The target is a DUF2584 domain-containing protein from Cyanobacteriota.

Target sequence: MGMPCEVNSILKLKPSQGYPAELTKGVQYQAVKEDYRIIPIDTPILLVDQNWMAYADIIICKLIWQNNQTTVMFEIDRIYNHPFPVK

Starting nanobody binder, numbered sequentially along the chain: QVQLVETGGGLVQPGGSLRLSCTASGFTFSEYSYNWVRQAPGKGLEWLSGISKDGGSPYYVDSVKGRFTISRDNAKNTLYLQMNSLQPDDTAVYFCARFGNKSGAKKKAKFYWGQGTQVTVSS

Computed backbone of the complex, before any changes:
């Protein structure tokens, strides 16, 4: 069997998709994106907001594919002193 | 045609071990990376572990890290998952998955998997 997947190297979220209201280490967050996606697990990647700004990196703990959506569970790895634009 | 066949599932007691195998045909096994995914009853597909072409730097989700070991034997066209310290929450159908599409789609890939093998952890 086979399915097409989008390959992502960052996690970009709008608030409606689960961008955290507060970035707190030790808290597990959940996000949902449309389509099936392969996103790196077990390694820090950038968390990017709707304005293409990175305030933190994260580690993805769980990736679930169901109903043409990808559910992502993640934790903050570190919060940046100097947030930066991603492009 | 791409074909992946998972074997080695079964019924085990909590704390037990199983070794899953995935035999590939219809493509050059050594040219791809591989993954194990599972589907618990009524749940979506959960990605568990992956291994690169050369077998270096395997990765695992936290829930299986330290308990599961992914490996590959390119001479036998076979992917393995050694599962130790099994718990009831590990009950699922386990699928071997080939990731990647060599046809230039850096942001798109096709994810292939077999029919799966049932693992049941119960007293």
């Amino acid at each position: 069997m086979g399915m097409p997947c989008e390959v992502n190297s960052i996690l970009k979220l709008k608030p409606s998709q689960g961008y955290p209201a507060e970035l707190t280490k030790g808290v597990q967050y959940q996000a949902v994106k449309e389509d099936y996606r392969i996103i790196p697990i077990d390694t820090p990647i950038l968390l990017v907001d709707q304005n293409w700004m990175a305030y933190a990196d994260i580690i993805i703990c769980k990736l679930i594919w169901q109903n043409n959506q990808t559910t992502v569970m993640f934790e903050i790895d570190r919060i940046y002193n100097h947030p930066f634009p991603v492009k | 045609q791409v074909q992946l066949v998972e074997t080695g599932g079964g019924l085990v007691q909590p704390g037990g071990s199983l070794r899953l195998s995935c035999t590939a045909s219809g493509f050059t096994f050594s040219e791809y990376s591989y993954n194990w995914v599972r589907q618990a009853p009524g749940k979506g597909l959960e990605w568990l572990s992956g291994i690169s072409k050369d077998g270096g730097s395997p990765y695992y989700v936290d829930s299986v890290k330290g308990r599961f070991t992914i490996s590959r034997d390119n001479a036998k066209n076979t992917l393995y998952l050694q599962m130790n310290s099994l718990q009831p929450d590990d009950t699922a159908v386990y699928f071997c998955a080939r990731f990647g599409n060599k046809s230039g789609a850096k942001k798109k890939a096709k994810f292939y998997w077999g029919q799966g093998t049932q693992v049941t952890v119960s007293s």

Every structure and binding effect described here is a computational prediction, not a measurement.

Problem: Relative to the starting design, the first baseline, would the binder substitution N101Y be expected to raise or lower binding?

Solution: Raise it, most likely, and by a lot. Asn101, in CDR3, has no stable partner, whereas Tyr101 rests against target Val7. The ring plausibly covers this hydrophobic side chain better than a small amide can. The gain comes even though binder Glu46, Phe99 and Phe111 lose their contacts with target Lys62, Val7 and Cys5, respectively. N101Y joins the baseline.

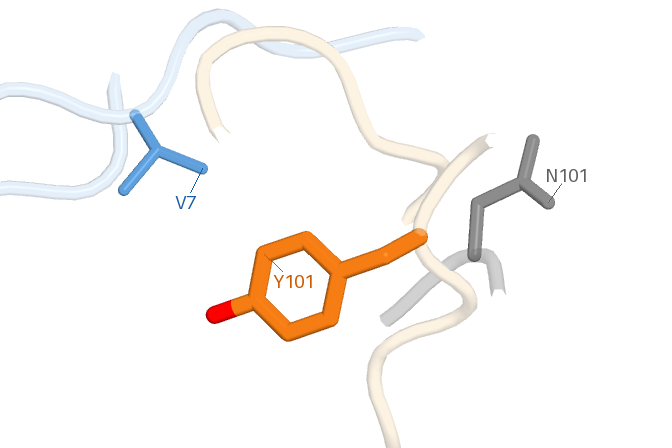
N101Y beside target Val7, with the old side chain in gray, the new one in orange and target residues in blue. Here and below, any dashes link polar atoms that lie close in one sampled model; the text goes by what most predictions agree on, which may be fewer bonds.

Problem: In what direction, if any, would F99W move binding?

Solution: Sharply downward, by prediction. Either ring at this CDR3 position lies against target Ile38, but with tryptophan the backbone hydrogen bond between binder Asp62 and target Cys61 disappears. The larger indole may shift how the binder sits. Phe99 stays.

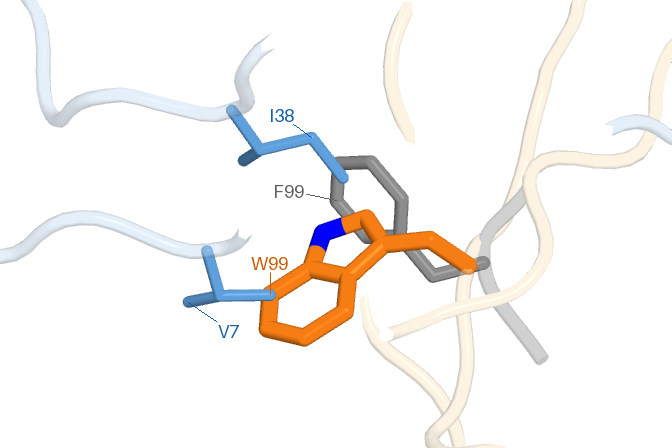
F99W with target Val7 and Ile38.

Problem: K107G: good idea or bad idea for binding?

Solution: Bad idea; predicted binding drops. Glycine keeps this CDR3 residue's backbone hydrogen bond to target Val7, so the contacts do not explain the loss. A more flexible loop may cost more to hold in place. Lys107 is kept.

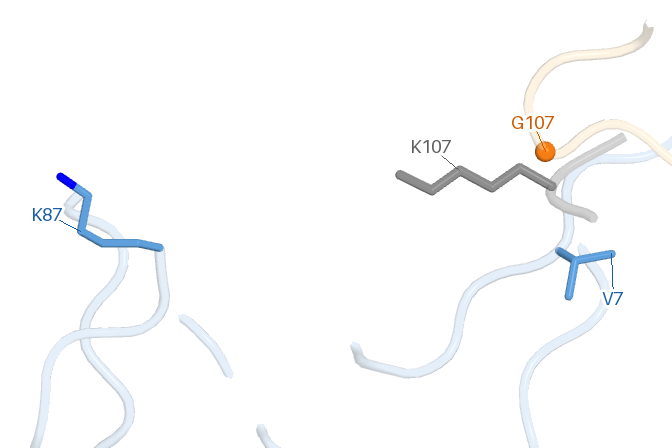
K107G with target Val7 and Lys87.

Problem: Does K106Y/F111Y leave the binder's affinity intact?

Solution: No, computed affinity falls steeply. In the baseline's CDR3, Lys106 only grazes target Val7, while Phe111 makes a backbone hydrogen bond to target Met3 and nestles among target Met3, Ile38 and Trp65. The variant cannot be placed reliably on the target. A hydroxyl may suit that greasy cluster poorly, but the trial does not separate the substitutions. Neither is kept.

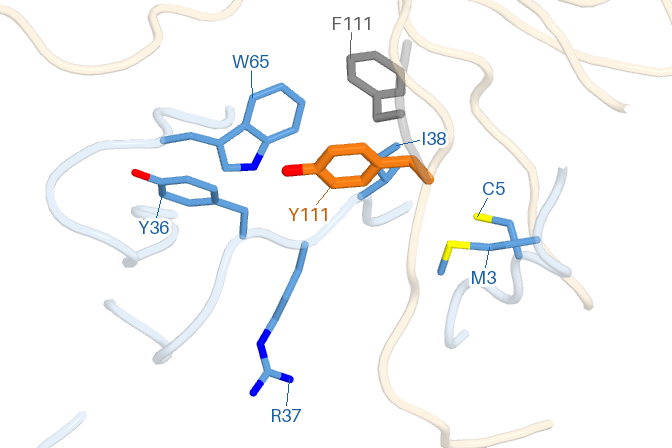
F111Y with nearby target residues, including Met3, Ile38 and Trp65.

Problem: Should the P58T variant be considered a downgrade from the baseline?

Solution: No, it is a predicted upgrade. Pro58, in CDR2, makes no lasting contact, while Thr58 just brushes target Asp42, and binder Val61 gains a contact with target Lys62. With so little direct contact, the benefit may come from releasing proline's backbone constraint and letting the neighboring stretch settle. P58T joins the baseline.

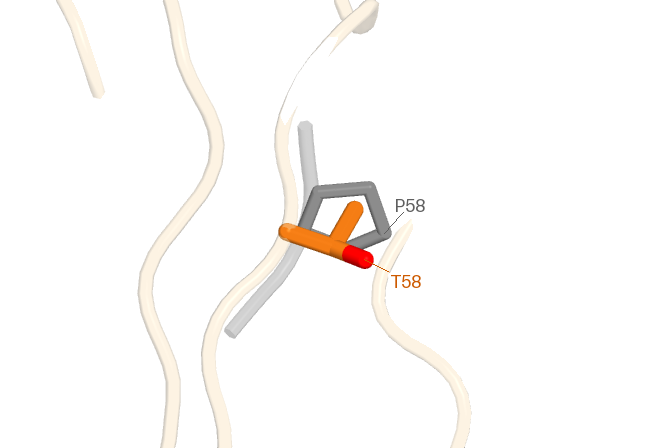
P58T, with no target residue near enough to draw.

Problem: Relative to the baseline, would Y59T/F111Y be expected to raise or lower binding?

Solution: Lower it, most likely, and severely. Tyr59, in CDR2, normally lies against target Ile41 and Asp42, and Phe111 against target Met3, Ile38 and Trp65. No dependable complex emerges for the variant. Losing one ring, adding a hydroxyl to the other, or both could be responsible. The baseline stands.

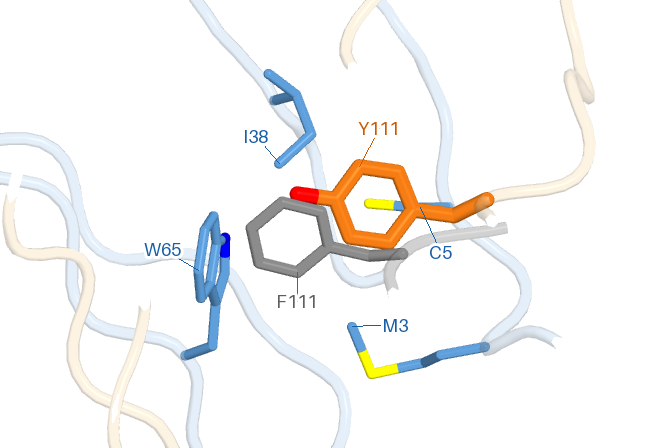
F111Y with target Met3, Cys5, Ile38 and Trp65.

Problem: In what direction, if any, would E31S move binding?

Solution: No direction; modelled binding stays about where it is. Neither glutamate nor serine at this CDR1 position holds a contact with the target, which probably explains why removing the charge matters little. Glu31 stays.

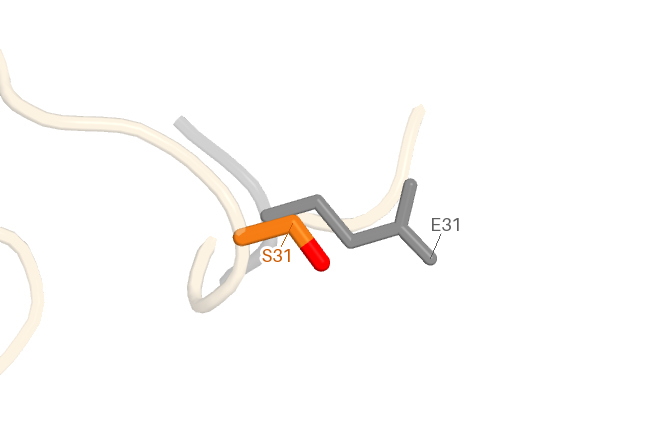
E31S, with no target residue within drawing range.

Problem: A109F/F111Y: good idea or bad idea for binding?

Solution: Bad idea; predicted binding plunges. In the baseline, these CDR3 residues pair their backbones with target Cys5 and Met3, respectively, but the variant's placement is uncertain, and it is set aside. Every trial containing F111Y has fared very badly, which casts suspicion on the hydroxyl, although that substitution is never tested alone.

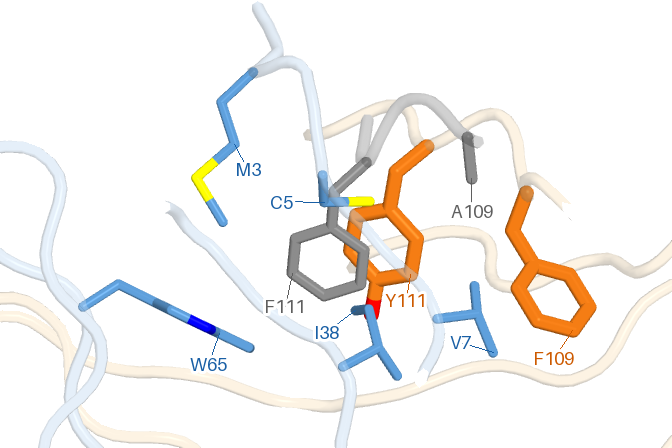
A109F/F111Y laid onto the earlier design's pose, with target Met3, Cys5, Val7, Ile38 and Trp65.

Problem: Does Y59F leave the binder's affinity intact?

Solution: Yes, predicted affinity is essentially intact. Phenylalanine meets target Ile41 and Asp42 just as tyrosine does, suggesting that the ring does the work at this CDR2 position and the hydroxyl is dispensable. With no clear gain, the baseline keeps Tyr59.

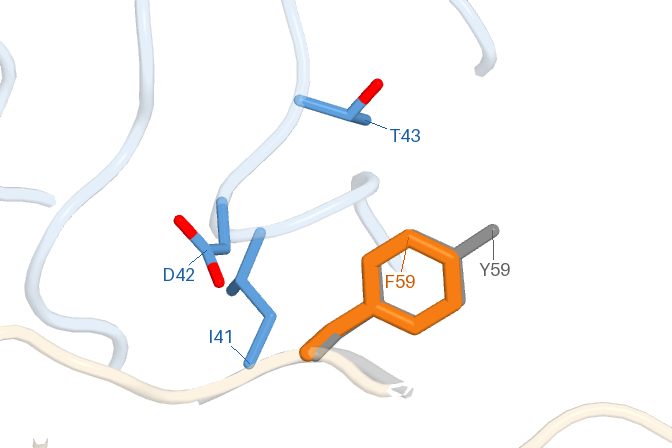
Y59F with target Ile41, Asp42 and Thr43.

Problem: Should the A109W variant be considered a downgrade from the baseline?

Solution: No, it is computed to be essentially a lateral move. Trp109 retains alanine's backbone hydrogen bond to target Cys5 and adds packing against target Cys5 and Val7. However, binder Tyr101 loses its contact with that valine, and binder Lys107 loses its backbone bond to it. The gains and losses appear to cancel, and Ala109 stays.

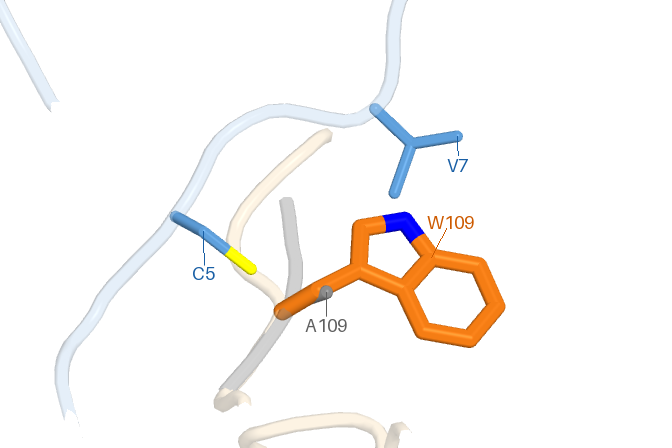
A109W with target Cys5 and Val7.

Problem: Relative to the baseline, would F99M/F111V be expected to raise or lower binding?

Solution: Lower it, most likely, by a wide margin. Both CDR3 phenylalanines touch target Ile38 in the baseline, and Phe111 also reaches target Met3 and Trp65. The variant yields no trustworthy arrangement. A flexible methionine and a short, branched valine may cover this hydrophobic patch too poorly, though their separate effects are unknown. Neither is adopted.

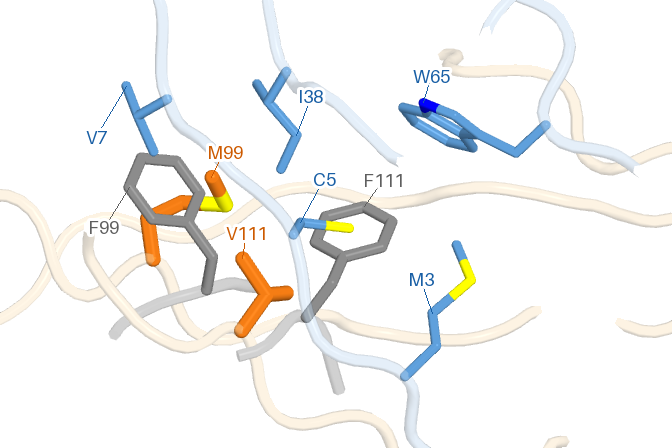
F99M/F111V with target Met3, Cys5, Val7, Ile38 and Trp65.

Problem: In what direction, if any, would Y59L/F99Y move binding?

Solution: Far downward, according to the prediction. The pair removes the CDR2 ring beside target Ile41 and Asp42 and adds a hydroxyl to the CDR3 ring beside target Ile38. Either could disturb the fit, but the modelled complex is too uncertain to show new contacts. The baseline is unchanged.

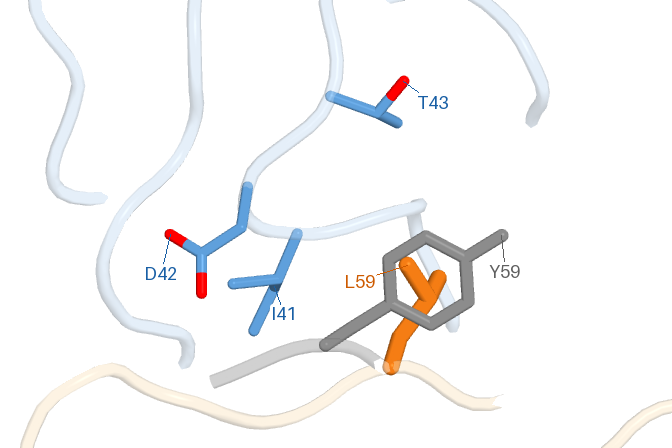
Y59L with target Ile41, Asp42 and Thr43.

Problem: K107R: good idea or bad idea for binding?

Solution: Neither, really. Predicted binding holds steady. Arg107 preserves the backbone hydrogen bond to target Val7 and adds both packing and a salt bridge with target Glu6. The cost of taking water away from the charges may offset their attraction. Lys107 remains.

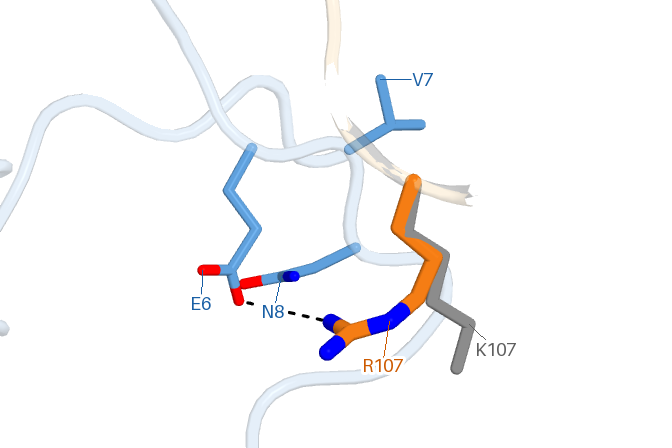
K107R with target Glu6, Val7 and Asn8.

Problem: Does K110F/F111L leave the binder's affinity intact?

Solution: No, predicted affinity actually increases. In CDR3, Lys110 touches only target Gly2, whereas Phe110 spreads across target Gly2, Met3 and Pro4. Leu111 gives up target Ile38 but keeps the backbone bond to target Met3 and the packing against target Met3 and Trp65. The new ring plausibly adds useful surface while leucine remains an adequate hydrophobic filler, though the credit belongs to the pair. Both join the baseline.

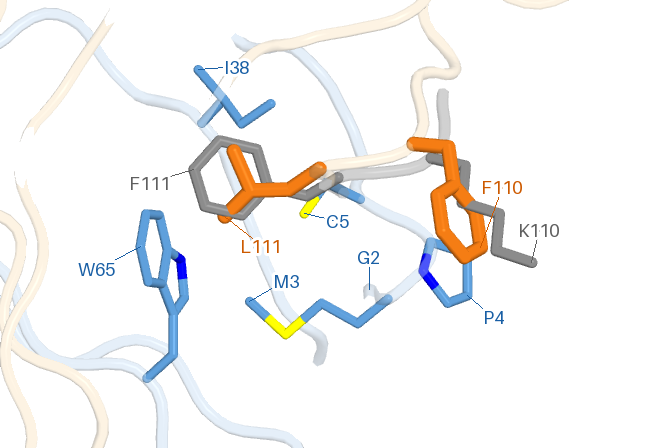
K110F/F111L with nearby target residues, including Gly2, Met3, Pro4 and Trp65.

Problem: Should the A109T/F110Y variant be considered a downgrade from the baseline?

Solution: No, the prediction is essentially a lateral move. Thr109 keeps the backbone bond to target Cys5 and now touches target Val7. Tyr110 covers the same residues as phenylalanine and adds a hydrogen bond to the backbone of target Gly2. Meanwhile, binder Leu111 stops packing against target Met3, perhaps offsetting these additions. Neither substitution is carried forward.

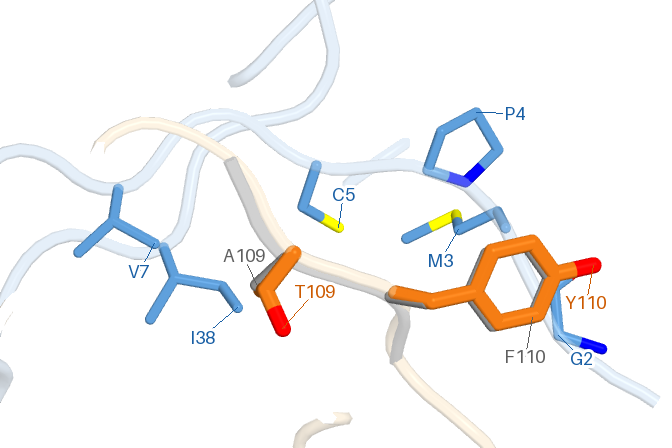
A109T/F110Y with nearby target residues, including Gly2, Met3, Pro4, Cys5 and Val7.

Problem: Relative to the baseline, would S57T be expected to raise or lower binding?

Solution: Neither; binding is expected to stay about the same. This CDR2 position has no consistent target contact with either side chain, so the extra methyl group seems to have nothing to engage. Ser57 stays.

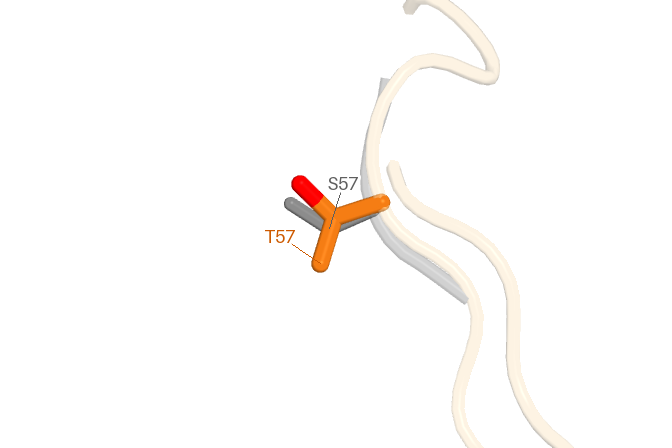
S57T, with no target residue close enough to show.

Problem: In what direction, if any, would F110Q move binding?

Solution: Steeply downward, as modelled. Gln110 still touches target Met3 but loses target Gly2 and Pro4. A flexible, polar side chain probably cannot replace a flat ring lying over glycine and proline. This single substitution supports an important role for Phe110, which is retained.

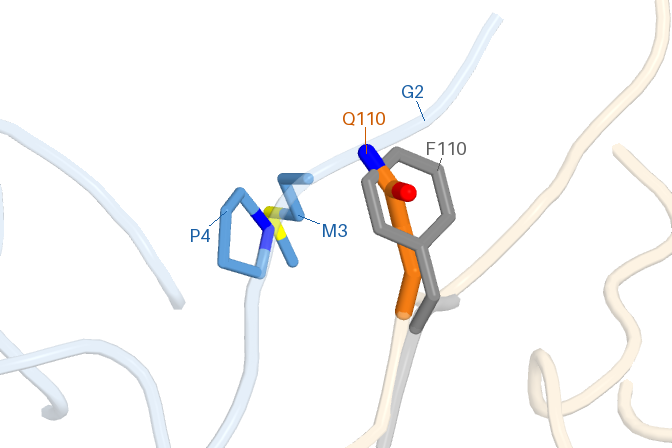
F110Q with target Gly2, Met3 and Pro4.

Problem: K107Y: good idea or bad idea for binding?

Solution: Neither, really. Computed binding hardly moves. Tyr107 loses the backbone hydrogen bond to target Val7 and finds no stable replacement, while binder Val37, in the framework, gains a contact with target Trp65. That contact may compensate, or the bond may simply matter little. Lys107 stays.

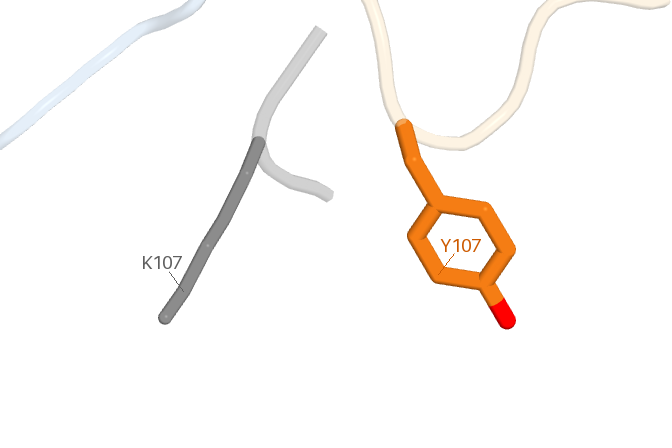
K107Y with the old binder laid onto the new pose and no target residue near enough to draw.

The best design overall carries P58T/N101Y/K110F/F111L. It is predicted to bind far better than the starting design, and its interface is modelled with confidence.

Final sequence: QVQLVETGGGLVQPGGSLRLSCTASGFTFSEYSYNWVRQAPGKGLEWLSGISKDGGSTYYVDSVKGRFTISRDNAKNTLYLQMNSLQPDDTAVYFCARFGYKSGAKKKAFLYWGQGTQVTVSS

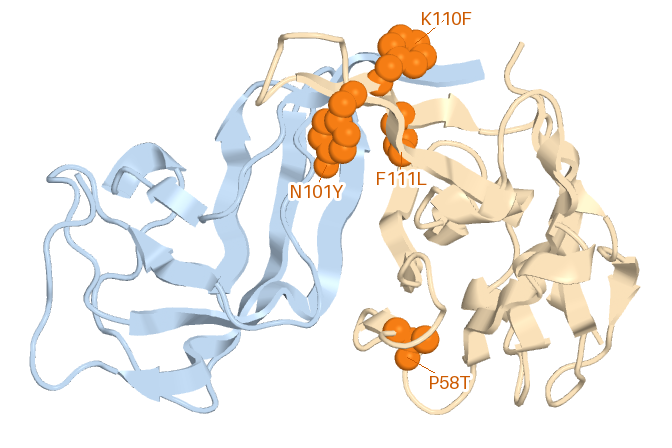
The whole final complex, with the target in pale blue, the binder in pale orange and the side chains that differ from the start as orange spheres.

Against this target, the predictions favor a binder that pairs its backbone with the N-terminal strand and covers the nearby hydrophobic surface. Binder Trp113, Leu111, Ala109 and Lys107 form backbone hydrogen bonds with target Met1, Met3, Cys5 and Val7, respectively. The binder's framework holds a second strand, with Leu45, Trp47 and Asp62 bonding to target Trp65, Leu63 and Cys61, while binder Lys65 forms a salt bridge with target Asp42. These framework positions are never varied, so their individual worth is untested.

Among the binder's side chains, the predictions favor tyrosine at 101 against target Val7, phenylalanine at 99 against target Ile38, and an aromatic ring at 110 over target Gly2 to Pro4. Binder position 111 suits a nonpolar residue, either phenylalanine or, alongside Phe110, leucine. In CDR2, threonine is preferred to proline at 58, and tyrosine or phenylalanine serves at 59. The substitutions tried at 31 and 57 make little difference, and extra contacts from 107 or 109 bring no clear predicted gain.

The predictions disfavor tryptophan at 99, glycine at 107 and glutamine at 110. They also disfavor every tested pair that puts tyrosine or valine at 111, replaces Phe99 or removes the ring at 59, although those losses cannot be assigned to a single substitution.